# Substitutions in a minibinder against adenylate kinase

The target was adenylate kinase from Onion yellows phytoplasma.

Target sequence: MILILLGPPGIGKGTQASVLSDILKINHIATGDIFRKNFKENTELGILIKKIIAQGLLVPDDITNQMIADYLSKDIATKDFLLDGFPRNVLQARFLDDFFKNSHLFLTKVIYFNAGTQDLMKRIVGRRICPECGKVYHIENIPPKTPGICDKDQKTLIQREDDKPETFLKRLKVFNQETLPLVQYYREQNQLFEVDGMQNIDQVTKMILEVLETDRK

Starting binder sequence: QSFSDEAERNYEKKRLEWKKEIEERKEEVKKERKKGGKISDEEFELQMEILEIMERMFYFYYD

Here is the predicted structure of the unmutated complex.
């Protein structure tokens, strides 16, 4: 079983990916984790990426594609994984399609978490987090008992540095330009399942699991 | 607490841990510069630039 998760910034895709991978007993392959590991361990790829960045260049698709292909090739013994954060554009998707073809792997489903800009903005502006336990609050939807204070730890709640409206709009612009065409790419291949990303995580998980079970018939 | 609440907390804790690792590394580089010039001014500026870019990649991939 091979899944791809797509969604706009602020949707909670990483949390959903973790829940799905645990339930399905499949590997959660998070692109951010792969970058972090290569940087920490000073791998050949990590050193190359740092060199590119030191020259003031963006990480090219070819380098990201190579990193993912190398990772998948080392742990191909299980053909059961979920990709989170890759592909992010159509060029990366075409590379991945060729990789799957050459490796005799078959994409099961692309899951797209859809949400409106205004709903996402309200979510990120109102989000508050306990720095001790990581519990997530929302000033309107899931408020703490005492404003600004964690119910469990009594610690002052923080707002994520990237939860500012201007930062969100910049990230959404990048998503709309590069990743939204990718949704159409997979829809045209009849591989896309679209879900309302503003629903409760448990409800979204249930709908995804039902679709995957039906498709196995 | 639901299973999804625990997963959300664990994701945010993982996020906080990586952010802390980046900040700790910045402080280490600052200390290395001060103590007997273990790194040059050029190496210091390069290390700080790399860490700032890693921080941007953190925000990009850990939404």

All structures and changes in binding described here were computed, and none was measured.

## Design 1: I53F

I53F slightly helped predicted binding. The isoleucine, on the binder's second helix, had touched only the target's own I53. Phenylalanine kept that contact and reached target F39, I49 and V59 as well, so the larger ring probably covered this hydrophobic patch more fully. This became the working design.

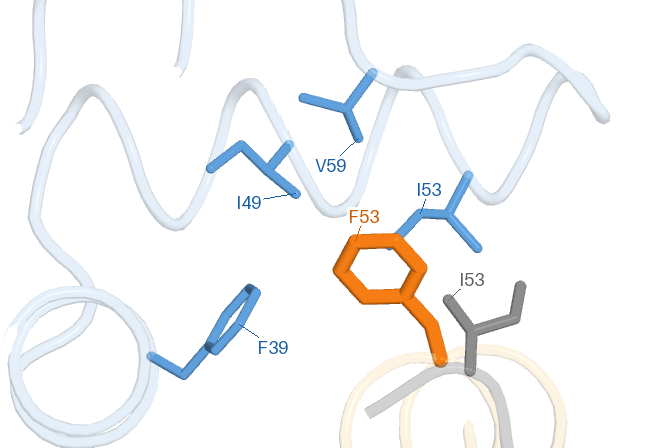
I53F beside target F39, I49, I53 and V59, with the old side chain in gray, the new one in orange and target residues in blue. The close-ups each come from a single predicted structure, whose polar contacts are dashed; a bond that most other predictions lack is treated as absent in the text.

## Design 2: I50D

By the model's reckoning, the I50D variant bound about as well as the working design. On the second helix, aspartate stayed against target K50, as isoleucine had, and added a salt bridge to it. Elsewhere, the bridge from binder K14 to target D33 was among the contacts lost, so gains and losses may have cancelled. I50 was retained.

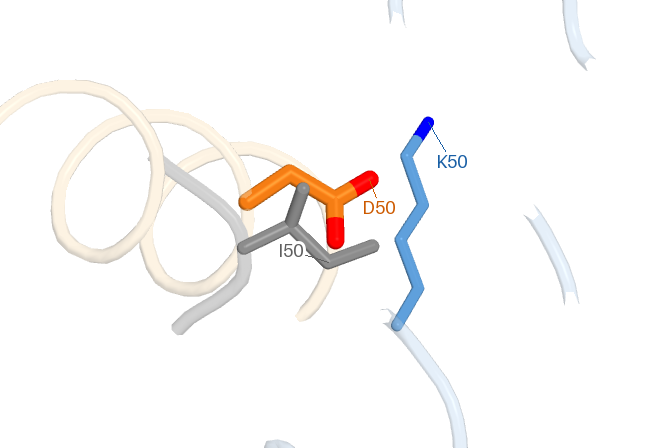
I50D beside target K50.

## Design 3: F3L + Y11E

Set against the working design, F3L + Y11E was predicted to be an equivalent binder. Both positions lay on the first helix. Binder F3 had no consistent partner in the working design, whereas leucine met the hydrophobic side chains of target V19 and I23. Glutamate at 11 sat against target G14, like the tyrosine. The added contact brought no net benefit, and neither substitution was kept.

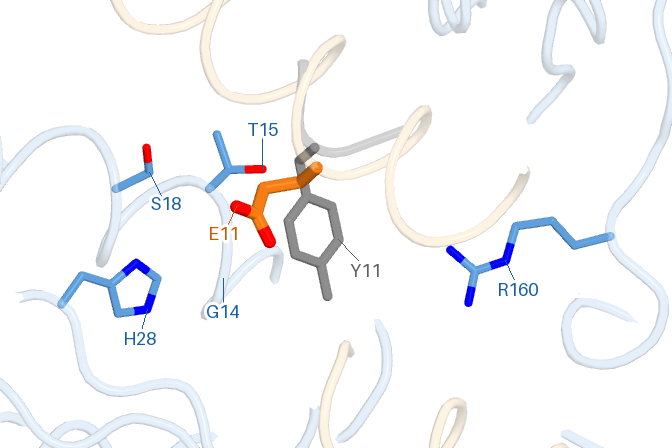
Y11E, from F3L + Y11E, with target G14, T15, S18, H28 and R160.

## Design 4: Y11E

With Y11E alone, the complex was predicted to form as readily as before. Either side chain rested against target G14, which suggested that this contact did not need an aromatic ring. The working design kept its tyrosine.

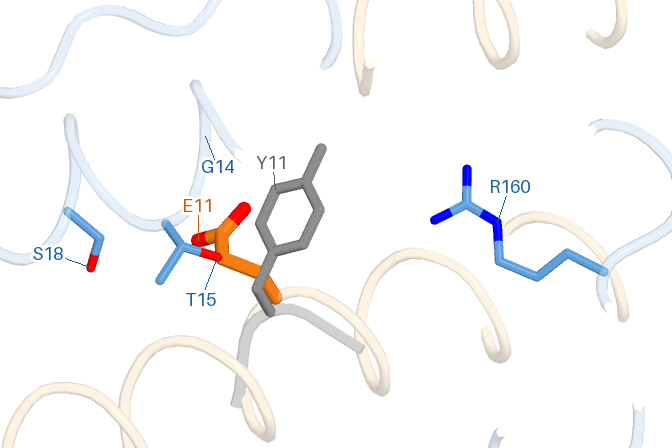
Y11E with target G14, T15, S18 and R160.

## Design 5: K14L

K14L severely hurt predicted binding. This first-helix lysine had formed a salt bridge with target D33, and with leucine the binder could not be placed reliably. Putting a nonpolar group beside a carboxylate may have been costly. However, design 2 had lost the same bridge without penalty while keeping the lysine, so the bridge alone did not explain the drop. K14 stayed.

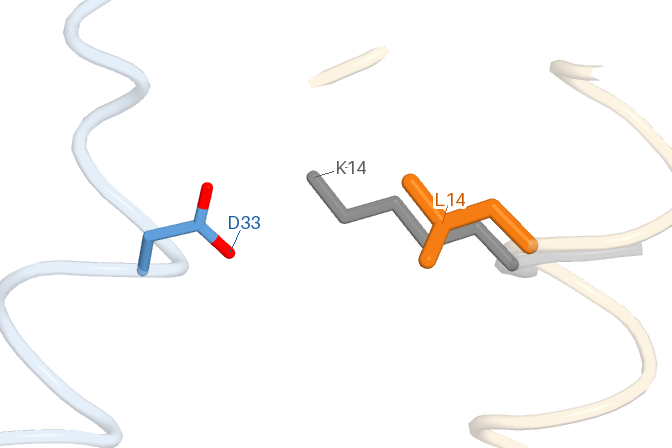
K14L beside target D33.

## Design 6: W18F + F60M

The model made W18F + F60M a stronger binder than the working design. On the first helix, tryptophan had lain against target G32 and R36, and the smaller phenylalanine kept only R36. Near the end of the second helix, methionine preserved the old ring's contact with target R88 and added a hydrogen bond to it through its own backbone. Binder Y62 also gained a hydrogen bond to the backbone of target G32.

Less bulky side chains may have let the binder's C-terminal end settle more comfortably, but neither substitution was tried alone, so the credit belonged to the pair. Both joined I53F in the working design.

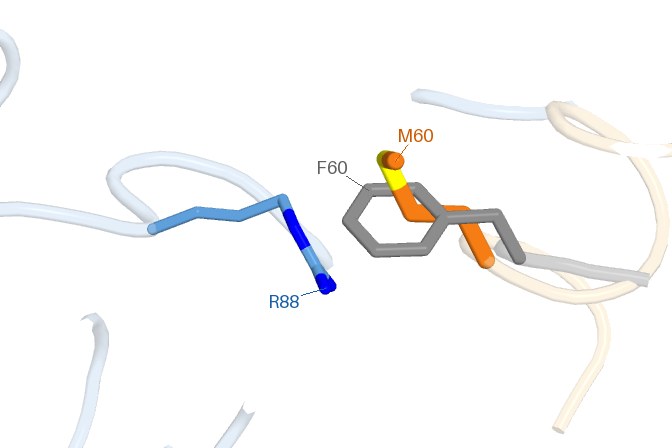
F60M, from W18F + F60M, beside target R88.

## Design 7: S4R

The S4R variant matched the working design in computed binding. Early in the first helix, serine had touched target I201 and hydrogen-bonded to target D202. Arginine kept only the I201 contact and, despite its charge, made no bridge to D202. A new salt bridge from binder D5 to target K135 may have compensated. The substitution was set aside.

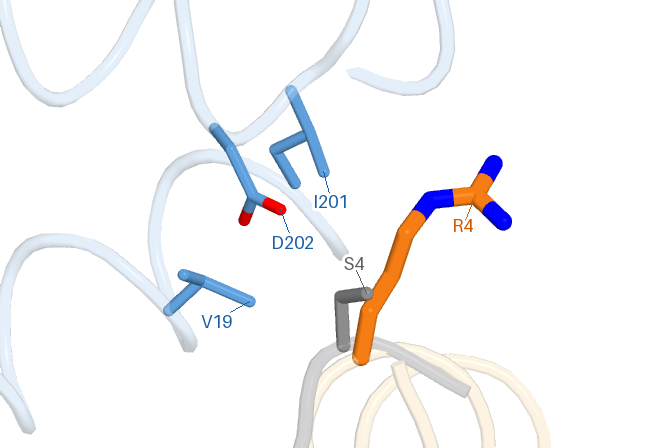
S4R with target V19, I201 and D202.

## Design 8: Y11E + Y62F

Upon Y11E + Y62F, the modelled complex formed far less readily. Binder position 11 remained against target G14. In the binder's C-terminal loop, Y62 had nestled against target G32 and D33, hydrogen-bonding to the backbone of both and to the D33 side chain. Phenylalanine kept the same neighbours but made none of those bonds.

Since Y11E had been neutral in an earlier background, the missing hydroxyl at 62 was the likelier cause: a bare ring covers polar groups without offering them a partner. The pair was dropped.

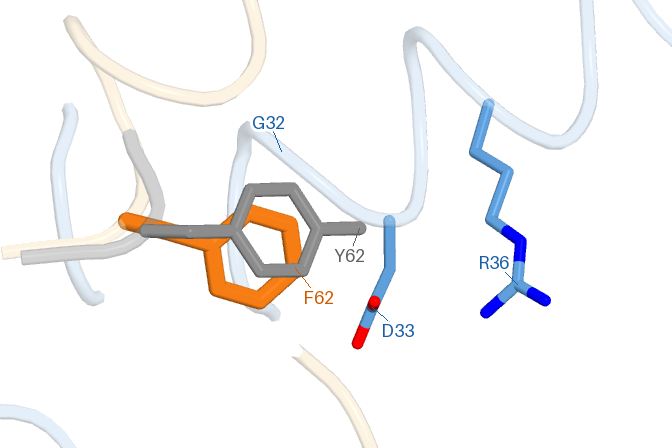
Y62F, from Y11E + Y62F, with target G32, D33 and R36.

## Design 9: R15L

R15L hurt computed binding. From the first helix, arginine had lain alongside target R160, despite their like charges, and formed a salt bridge with target D162. Leucine only grazed R160 and could not pair with the aspartate. Apparently the bridge and the long side chain's packing were worth more than relief from repulsion. R15 was retained.

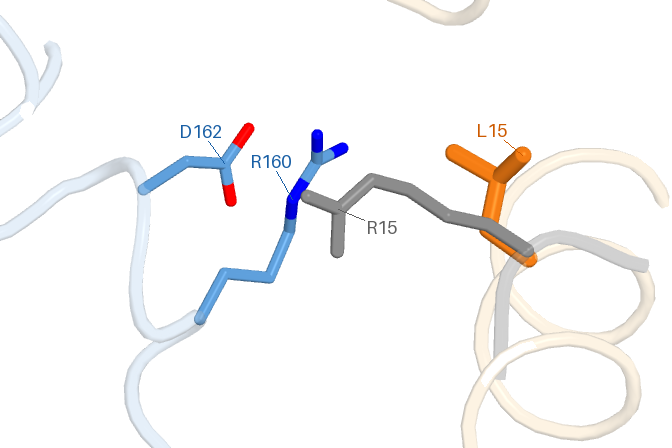
R15L with target R160 and D162.

## Design 10: K13R

As the model saw it, K13R was as good a binder as the working design. Arginine kept the first-helix lysine's contact with target C133 and added a hydrogen bond to its backbone. Meanwhile, the hydrogen bonds gained in design 6, from binder M60 to target R88 and binder Y62 to target G32, disappeared. That cautioned against attributing the earlier improvement to those bonds alone. K13R was not adopted.

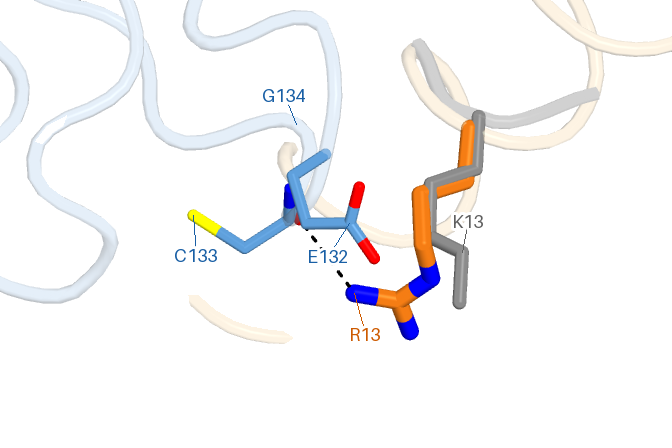
K13R with target E132, C133 and G134.

## Design 11: Y11E

Against the working design, now carrying W18F + F60M, Y11E gave an equivalent predicted binder. Glutamate touched target T15 in addition to the tyrosine's partner, G14, and was not kept. This was the same background as in design 8, which strengthened the case against Y62F, although an effect peculiar to that combination remained possible.

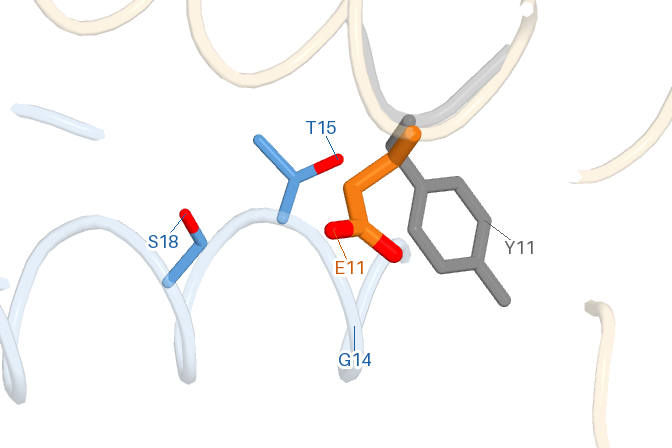
Y11E with target G14, T15 and S18.

## Design 12: F3L + E49R

With F3L + E49R, the complex was expected to form about as readily. Binder F3, which in this working design leaned on target V19 and D22, gave way to a leucine that met target I23. On the second helix, E49 had only brushed target I53, whereas arginine hydrogen-bonded to the backbone of target A54. These exchanges produced no net gain, and neither was carried forward.

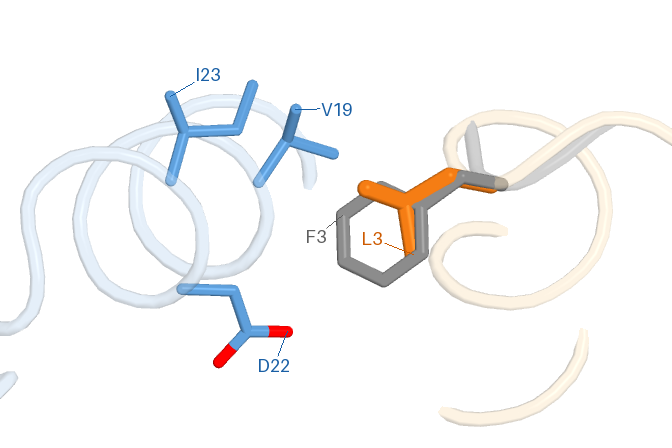
F3L, from F3L + E49R, with target V19, D22 and I23.

## Design 13: K19H + M54I

K19H + M54I weakened predicted binding. The first-helix lysine had formed a salt bridge with target E161, while histidine, shorter and mostly uncharged, found no lasting partner. On the second helix, isoleucine touched target F39, as methionine had. The lost charge pair was the more visible change, but a cost from the branched side chain at 54 could not be excluded. Both were discarded.

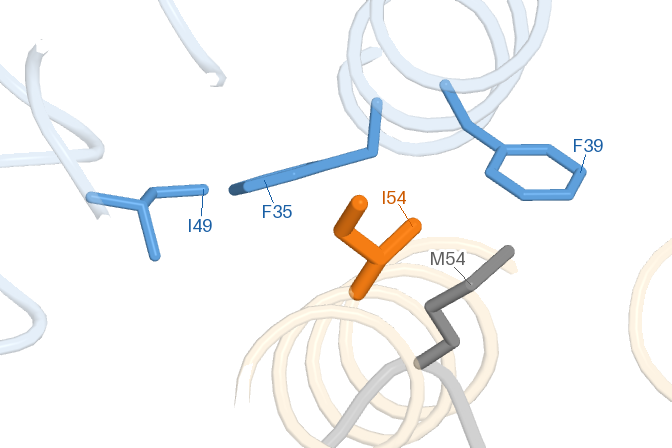
M54I, from K19H + M54I, with target F35, F39 and I49.

## Design 14: K19L

By the model's estimate, K19L was a slightly weaker binder than the working design. Leucine gave up the bridge to target E161 and made no stable contact in its place, and binder Y59 lost its hydrogen bond to the same glutamate. Together with design 13, this suggested a preference for lysine here. The bridge itself was probably a modest contributor, since design 3 had lost it without net harm. K19 stayed.

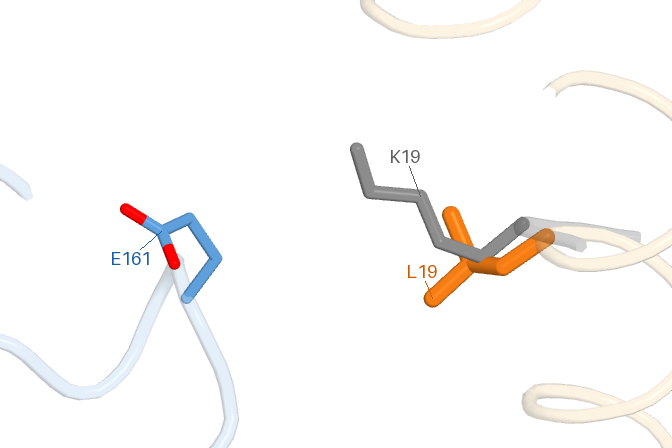
K19L beside target E161.

## Design 15: R15Y

Compared with the working design, R15Y was predicted to be a far weaker binder. It removed the arginine that lay along target R160 and bridged to D162, and no trustworthy arrangement of the complex emerged from which to read new contacts. Like leucine, tyrosine lacked the positive charge, and its rigid ring may also have fitted poorly against this charged loop. The arginine was kept.

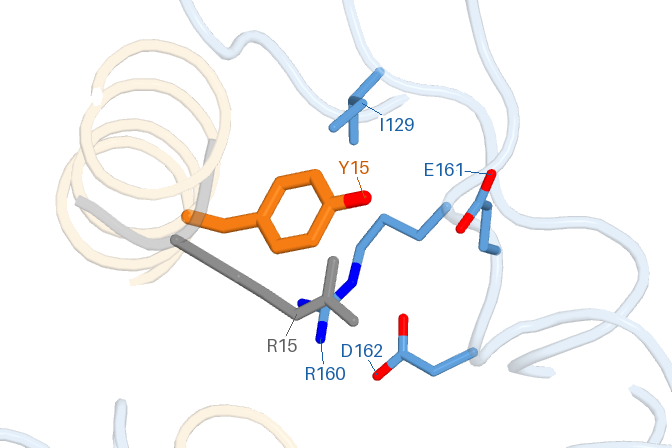
R15Y with target I129, R160, E161 and D162.

## Design 16: L16F

After L16F, the modelled complex formed as readily as before. The first-helix leucine had touched target P131, and phenylalanine extended to target I129 and I158 too, while the bridge from binder K19 to target E161 lapsed. Unlike at binder position 53, broader hydrophobic contact brought no advantage, and L16 remained.

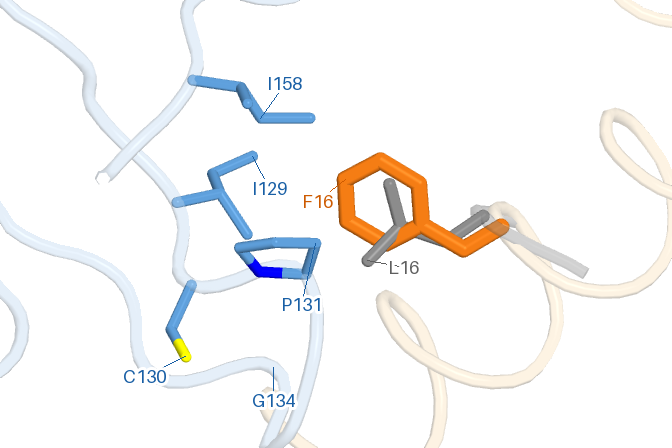
L16F with target I129, C130, P131, G134 and I158.

## Design 17: M57I

M57I helped predicted binding. On the second helix, methionine and isoleucine both sat against target F35, so the contacts did not explain the gain. One possibility was that isoleucine, being less flexible, gave up less freedom on settling against the ring. It entered the working design.

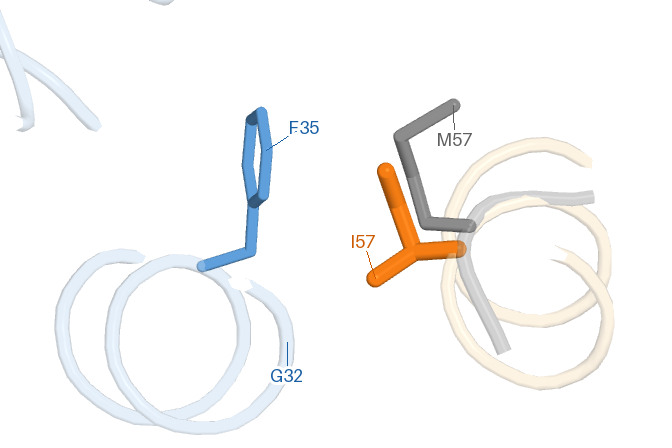
M57I with target G32 and F35.

## Design 18: R9Q + K13R

The model put R9Q + K13R level with the working design. On the first helix, glutamine kept R9's contacts with target G134 and K135 and also reached target C133, already the partner of binder position 13. Both new side chains hydrogen-bonded to the C133 backbone. Such bonds may merely have replaced ones to water, and the pair was not kept.

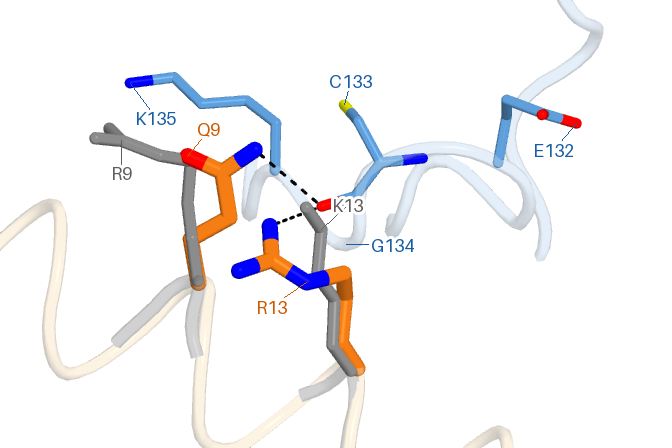
R9Q + K13R with target E132, C133, G134 and K135.

## The final design: W18F + I53F + M57I + F60M

The best design was design 17, which also carried the substitutions from designs 1 and 6. It was predicted to bind far better than the starting binder, with moderate confidence in the modelled interface.

Final sequence: QSFSDEAERNYEKKRLEFKKEIEERKEEVKKERKKGGKISDEEFELQMEILEFMERIFYMYYD

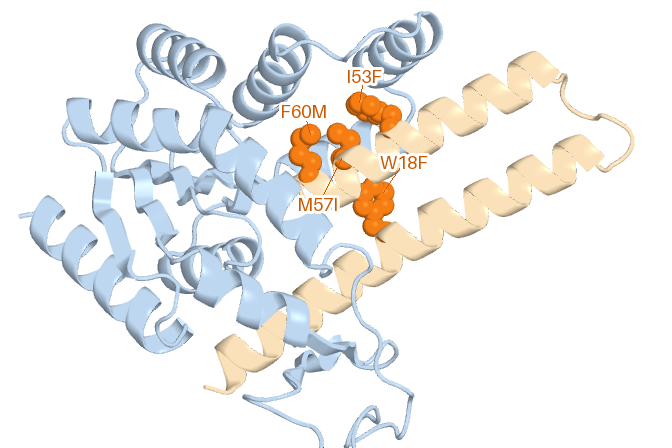
The whole final complex, with the target in pale blue, the binder in pale orange and the side chains of W18F + I53F + M57I + F60M as orange spheres.

## What this target wants from a binder

Along the binder's second helix, the predictions favored well-fitted hydrophobic side chains: phenylalanine at 53 against target F39, I49, I53 and V59, and isoleucine at 57 against target F35. They also favored, as a pair, binder F18 beside target R36 and binder M60 beside target R88.

Elsewhere they favored polar partners for the target's acidic residues. Binder K14 facing target D33 and binder R15 facing target D162 were the clearest cases, with a milder preference for binder K19 facing target E161. Tyrosine at binder position 62 probably mattered for its hydrogen bonding around target D33. Binder E12, Y59, Y61 and D63 also sat in the interface, but they were never varied, so their importance remained untested.

The predictions argued against uncharged replacements at binder positions 14, 15 and 19, and probably against removing the Y62 hydroxyl. The substitutions tried at 3, 4, 9, 11, 13, 16, 49 and 50 could be tolerated but offered no gain, even when they added a hydrogen bond, a salt bridge or more hydrophobic contact.